User: The target is a helix-turn-helix family protein from Bacillus: MLNTQRIKSLRQENGHSLEYVSKALGLKFKRTYHNVEKGETGLSVEKLKKLSELYGVSINDLIK
The starting antibody Fv, numbered sequentially along each chain, is: VH: QVQLVQSGAEVKKPGASVKVSCKASGYTSLASEDHWVRQAPGQGLEWMGYIHMALGVTKYAQNFQDRVTMTRDTSISTAYMELSRLRSDDTAVYYCARRIPRPNGSSREDYWGQGTTVTVSS VL: DIVMSQSPSSLSASVGDRVTITCKSSQSLLSSNINKNYLAWYQQKPGKSPKLLIYWASNLASGVPDRFSGSGSGTDFTLTISSLQPEDFATYYCQQQEHTYTFGQGTKLEIK

In silico complex, binder last:
Amino acid sequence: MLNTQRIKSLRQENGHSLEYVSKALGLKFKRTYHNVEKGETGLSVEKLKKLSELYGVSINDLIK
Amino acid sequence: QVQLVQSGAEVKKPGASVKVSCKASGYTSLASEDHWVRQAPGQGLEWMGYIHMALGVTKYAQNFQDRVTMTRDTSISTAYMELSRLRSDDTAVYYCARRIPRPNGSSREDYWGQGTTVTVSS
Amino acid sequence: DIVMSQSPSSLSASVGDRVTITCKSSQSLLSSNINKNYLAWYQQKPGKSPKLLIYWASNLASGVPDRFSGSGSGTDFTLTISSLQPEDFATYYCQQQEHTYTFGQGTKLEIK
């Protein structure tokens, strides 16, 4: 289960837009990433790994 | 402490390419953006693009999009900027700057290289 | 493209003066997604690399003296130096950091 609050905090603390993170994850639309932060959809293991690499945190920081 | 060391000055002819390197020391995390900014003599700062060191994701300024390539070698913490089809108005100091994530909400810190002078003359 | 316009292009001031430099963007820099303005201020001394002073319009970067402050939102932003020191002789740049990271043309501050 994703820790959506932690994921949102990482983006906000670093001043990243939804578009910036969407591009970094290889997502076509920024609304797809926005739905992840709202808890409406999950992330594949591949995308979760990219998110951990984007911010230099462990995958365990991103899950409950 | 982080230091960014750039490659040395270059003199090029119009039509050539230049590749500038930017190596970080004292920093082991790859979760950073390496930005490239140039400054022509007597002029202001001009953003060229960035590369994310871990992911390799790039974004280029529109007026450089077809001439610039940014790459990195993660094993030596080095970013590269290559500018092709050089013109005399590409004469400038080229800076790298690294923006490091602050996941604990601490004050932001950018690190800048010393600059690389590229002179393009016929 | 977001165009950044600074004013004035240059100014002279005395040690101890309060100095104000303005920056206007052609589009709002206020992000509804994170409720922050994507605006930074940089200082550059002759022959040196730029140095970050302010990010998110009003946040002081690490090691920056508190005589520097930033204000504004949306399209209009201000850098203020509350009591000018001799080491503040430099050129100052605003930069939008929303996308394409455009710089203003710079403001040269001369100290008399």

Advisor: Every structure and binding effect described here is a computational prediction, not a measurement.

User: Using H: and L: for heavy- and light-chain residues and no prefix for the target's, identify the impact of H:P101I on binding strength.

Advisor: Predicted binding strength increases. In CDR-H3, proline rests against Y55, whereas isoleucine reaches both Y55 and H16, so the branched hydrophobic side chain probably fills this patch better. H:A54 also gains contact with E53, and H:P103 with V57. This variant becomes the template, the design that subsequent replacements build on.

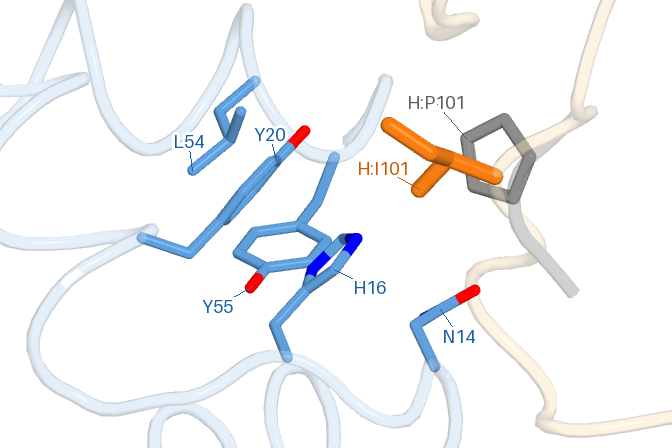
H:P101I near target H16 and Y55, with the old side chain gray, the new one orange and target residues blue. Each close-up shows one of several predicted models, with close polar atoms joined by dashes; the text follows the consensus of the predictions, so the two can differ.

User: If I drop H:E33R/H:Y50W/H:T58F from the panel, do I miss a better binder?

Advisor: No, predicted binding declines sharply, and no reliable pose emerges. In the template, H:E33 hydrogen-bonds to H16 and Y20, H:Y50 lies against Y20, and the H:T58 backbone bonds to K23. Reversing a charge and adding bulk may disrupt this cluster, but no single replacement can be blamed.

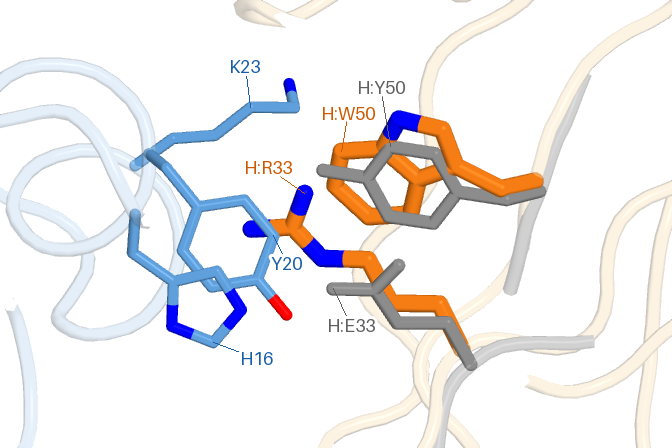
H:E33R and H:Y50W laid onto the template's pose, with target H16, Y20 and K23.

User: Evaluate H:R99S: better binder, worse binder, or equivalent?

Advisor: A far worse binder in the prediction, with no dependable placement on the target. This CDR-H3 arginine hydrogen-bonds to the N14 backbone at the end of a helix. Serine gives up both length and positive charge, either of which may matter there.

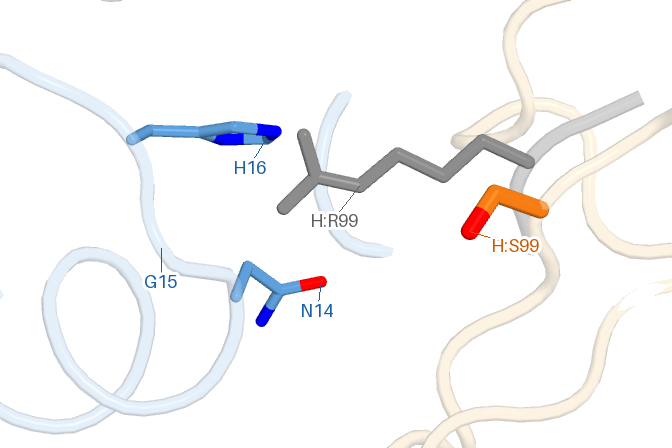
H:R99S beside target N14, G15 and H16.

User: What does H:E33L do to binding strength?

Advisor: Predicted strength drops steeply, and the pose becomes uncertain. Leucine is roughly the size of this CDR-H1 glutamate but cannot reproduce its hydrogen bonds to H16 and Y20. That suggests the site needs a polar acceptor.

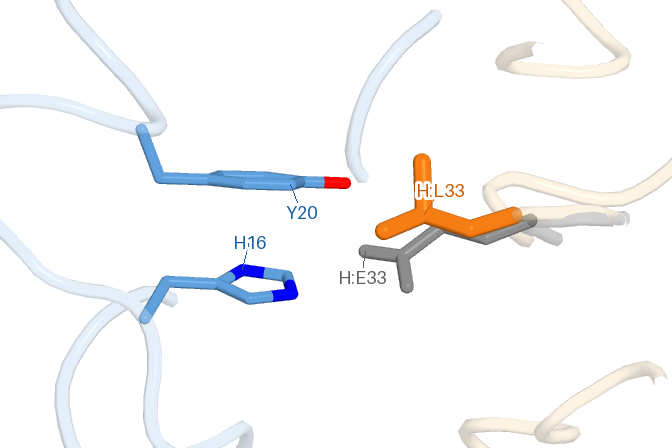
H:E33L laid onto the template's pose, with target H16 and Y20.

User: Would skipping H:L55Y mean missing a better binder?

Advisor: No, it is expected to bind far more weakly, and its position on the target is unresolved. The CDR-H2 leucine nestles among A24, K50, E53 and L54. Tyrosine's longer, rigid side chain may not fit that space.

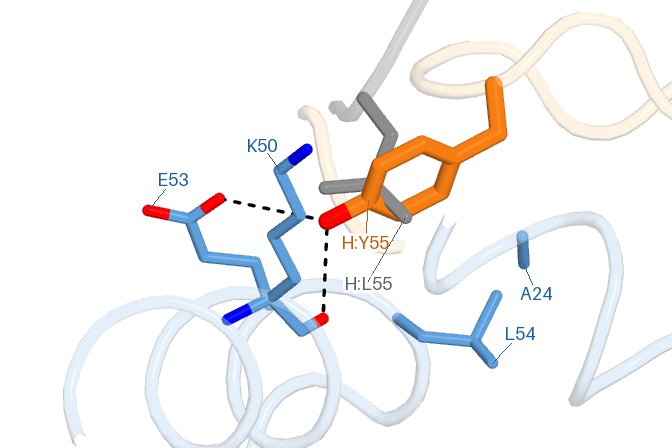
H:L55Y among target A24, K50, E53 and L54.

User: Is H:I101T/L:N33L/L:W56T better, worse, or equivalent?

Advisor: Much worse, as modelled, with no trustworthy pose. In the template, H:I101 contacts H16 and Y55, L:W56 in CDR-L2 leans on E13, and L:N33 only grazes R11 and Q12. The two threonines plausibly remove useful packing surface, though the three effects cannot be separated.

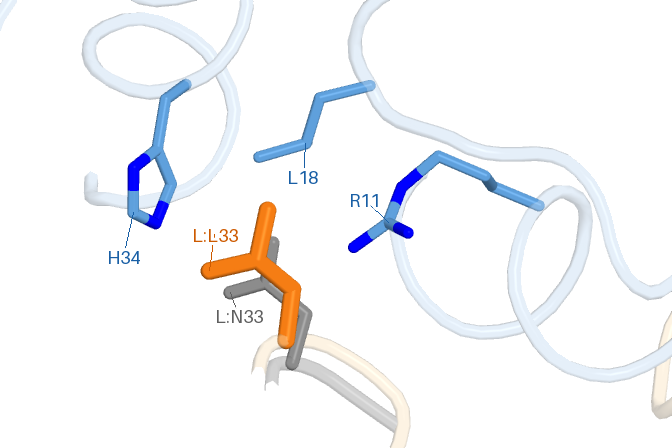
L:N33L laid onto the template's pose, with target R11, L18 and H34.

User: Identify the impact of H:R99K.

Advisor: Computed binding strength is about the same, so the template keeps arginine. Lysine loses the bond to the N14 backbone and finds no lasting target contact, while H:V57 loses contact with A24. That hydrogen bond therefore looks dispensable, and the length or charge that lysine shares with arginine may be what counts.

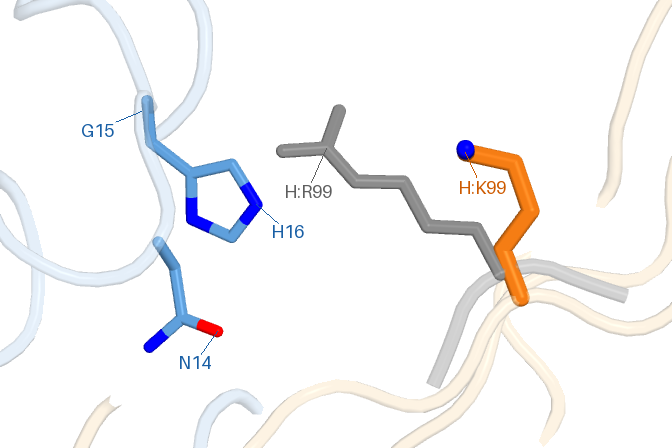
H:R99K beside target N14, G15 and H16.

User: Should H:H52L/H:P103I/L:I34T stay on the panel or go?

Advisor: Drop it; predicted binding is far weaker, with no convincing bound arrangement. In the template, H:H52 touches L54 and hydrogen-bonds to its backbone, H:P103 touches V57 and bonds to R6 through its own backbone, and L:I34 sits against Q12. Losing histidine's polar ring, proline's rigidity or isoleucine's packing could each contribute.

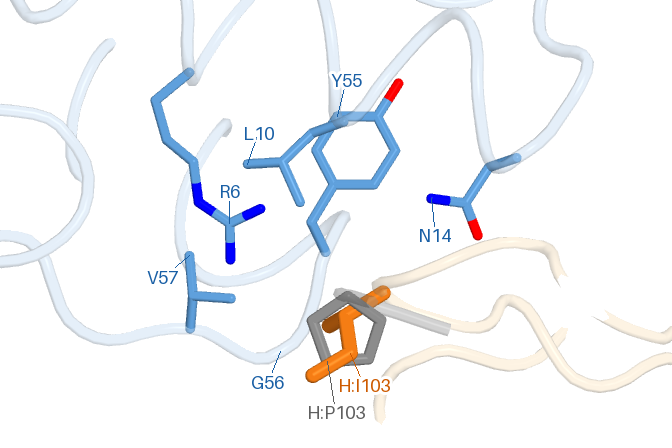
H:P103I with target R6, L10, N14 and V57.

User: Evaluate H:R99A: better, worse, or equivalent?

Advisor: Far worse by prediction, and without a settled pose. Alanine's methyl group cannot reach the N14 backbone as arginine does. Since serine also fails while lysine is tolerated without that bond, the likely requirement is a long, positively charged side chain.

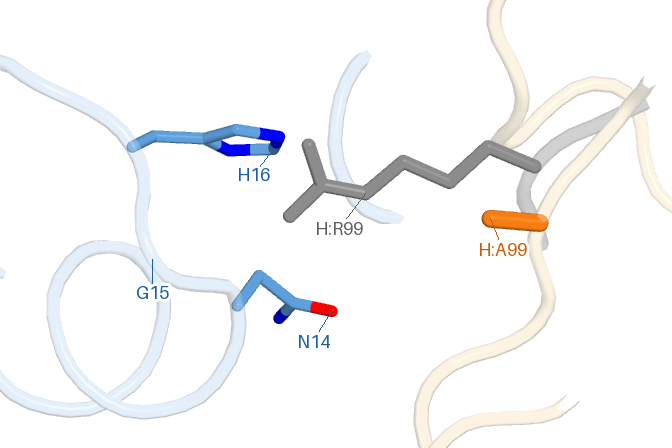
H:R99A laid onto the template's pose, with target N14, G15 and H16.

User: How does L:N33D affect binding strength?

Advisor: Modelled binding strength increases. The CDR-L1 asparagine only brushes R11 and Q12, while aspartate forms a salt bridge with R11 and hydrogen-bonds to Q12 through both backbone and side chain. A negative charge in nearly the same shape seems to suit this basic stretch of the target. This variant is the new template.

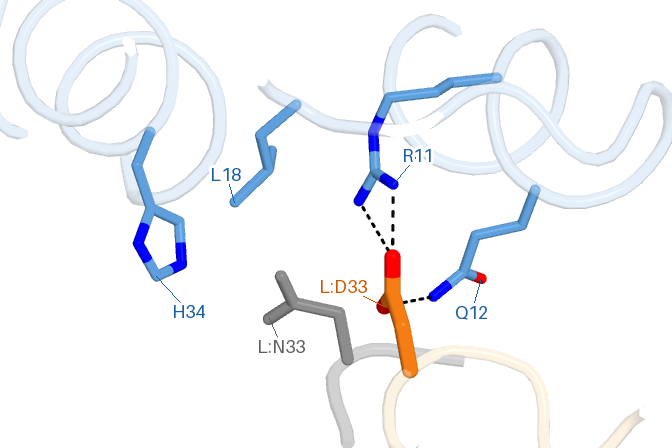
L:N33D near target R11 and Q12.

User: Would I miss a better binder by leaving out H:H52N?

Advisor: No, predicted binding declines. The CDR-H2 histidine lies against L54 and bonds to its backbone, but asparagine only skims Y20 and L54. Although polar, it is probably too short to do the same job. The contact of H:A31 with Y55 and the bond from L:Y38 to the G15 backbone also disappear.

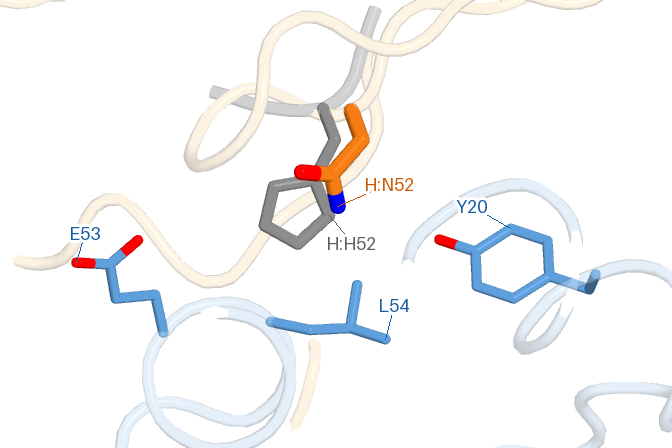
H:H52N with target Y20, E53 and L54.

User: Evaluate H:R102I/H:P103S/L:S31N against the template.

Advisor: A better binder in the prediction, so all three replacements enter the template. H:I102 and H:S103 keep their predecessors' backbone hydrogen bonds to N14 and R6, respectively. L:N31 lightly touches Q12, where serine has no stable contact.

Elsewhere, H:N104 gains a bond to R6, H:I101 meets N14, and H:V57 meets Y20, while H:E33 parts from Y20 and H:A31 from Y55. The interface appears to resettle, but this variant alone cannot assign the credit.

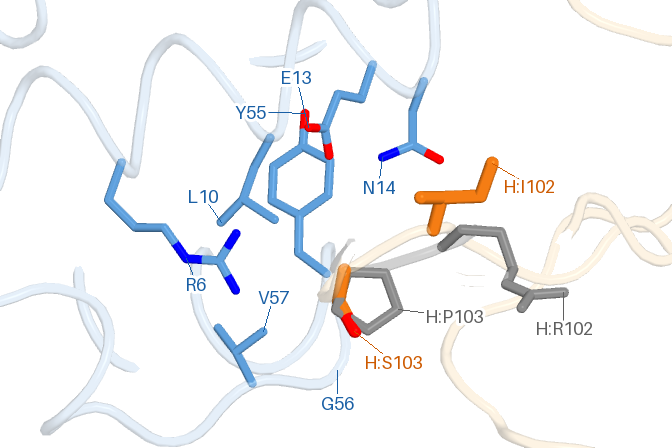
H:R102I and H:P103S with target R6, E13, N14 and V57.

User: Identify the impact of L:Y38H on binding strength.

Advisor: Predicted strength decreases. The CDR-L1 tyrosine spans Q12 and G15 and hydrogen-bonds to the Q12 backbone. Histidine contacts only G15, bonding to that backbone instead, which suggests that tyrosine's reach matters. The newly gained contacts of H:V57, H:I101 and H:N104 vanish, while H:E33 returns to Y20 and H:A31 to Y55.

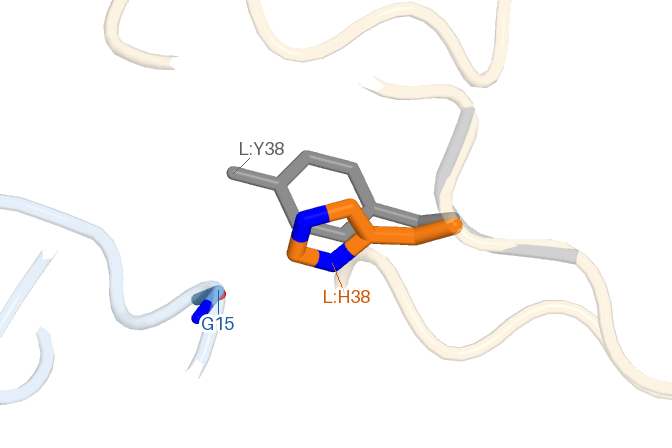
L:Y38H beside target G15, with the template laid onto the variant's pose.

User: Is the reversion L:N31S one to keep or drop?

Advisor: Drop it; computed binding declines. Serine loses the faint contact with Q12, and the heavy-chain contacts shift just as they do with L:Y38H. This isolates L:N31, in CDR-L1, as a contributor in the template. So light a touch hardly explains the effect, which may be indirect.

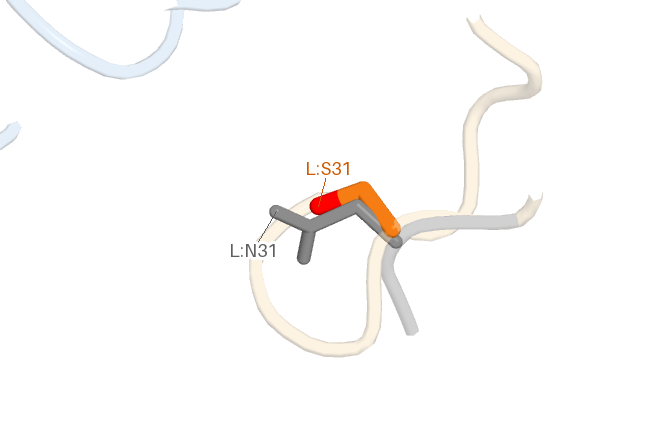
L:N31S with the template laid onto the variant's pose and no target residue close enough to draw.

User: Evaluate H:I101L: better binder, worse binder, or equivalent?

Advisor: About equivalent, as predicted, so isoleucine stays. Leucine keeps the contacts with N14 and Y55 and adds H16. Meanwhile, H:A31 regains Y55 and H:L55 loses K50. The patch seems to accept either branching pattern in a hydrophobic side chain of this size.

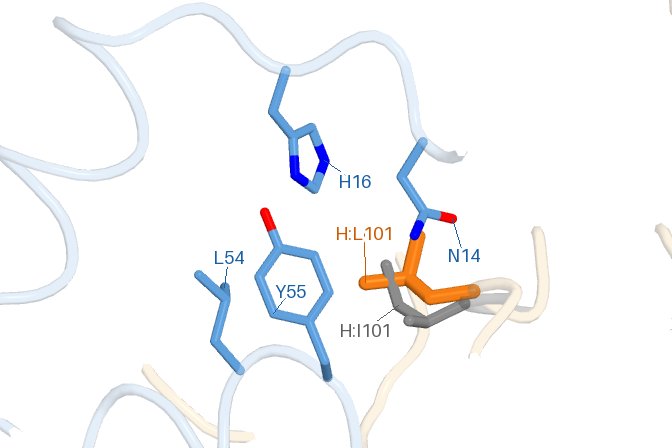
H:I101L near target N14, H16, L54 and Y55.

User: Which design is best overall, and what does this target want from a binder?

Advisor: The best carries H:P101I/H:R102I/H:P103S/L:S31N/L:N33D. It is predicted to bind far better than the starting design, with a confidently modelled interface.

Its sequence is: VH: QVQLVQSGAEVKKPGASVKVSCKASGYTSLASEDHWVRQAPGQGLEWMGYIHMALGVTKYAQNFQDRVTMTRDTSISTAYMELSRLRSDDTAVYYCARRIIISNGSSREDYWGQGTTVTVSS VL: DIVMSQSPSSLSASVGDRVTITCKSSQSLLNSDINKNYLAWYQQKPGKSPKLLIYWASNLASGVPDRFSGSGSGTDFTLTISSLQPEDFATYYCQQQEHTYTFGQGTKLEIK

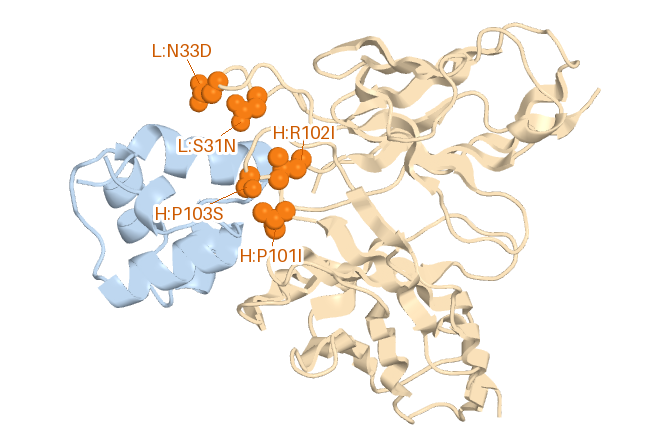
The final complex, with the target pale blue, the binder pale orange and side chains that differ from the start as orange spheres.

On the heavy chain, the predictions favor isoleucine or leucine at H:101 against Y55, leucine at H:55 beside K50, E53 and L54, and histidine at H:52 to reach the L54 backbone. They also favor glutamate at H:33 as a partner for H16, and a long, positive side chain at H:99. H:102 and H:103 bond through their backbones and accept isoleucine and serine, though neither has a demonstrated benefit of its own.

On the light chain, they favor aspartate at L:33, which bonds to Q12 and pairs with a basic residue, initially R11 and in the final model K8. Tyrosine at L:38 and asparagine at L:31 complete the preferred group around Q12.

They argue against small residues at H:99, leucine at H:33, a bulky ring at H:55, and shorter side chains at H:52 or L:38. H:Y50, H:T58, L:I34 and L:W56 also contact the target and are sensible to retain, although their replacements appear only in combinations, leaving their individual importance open.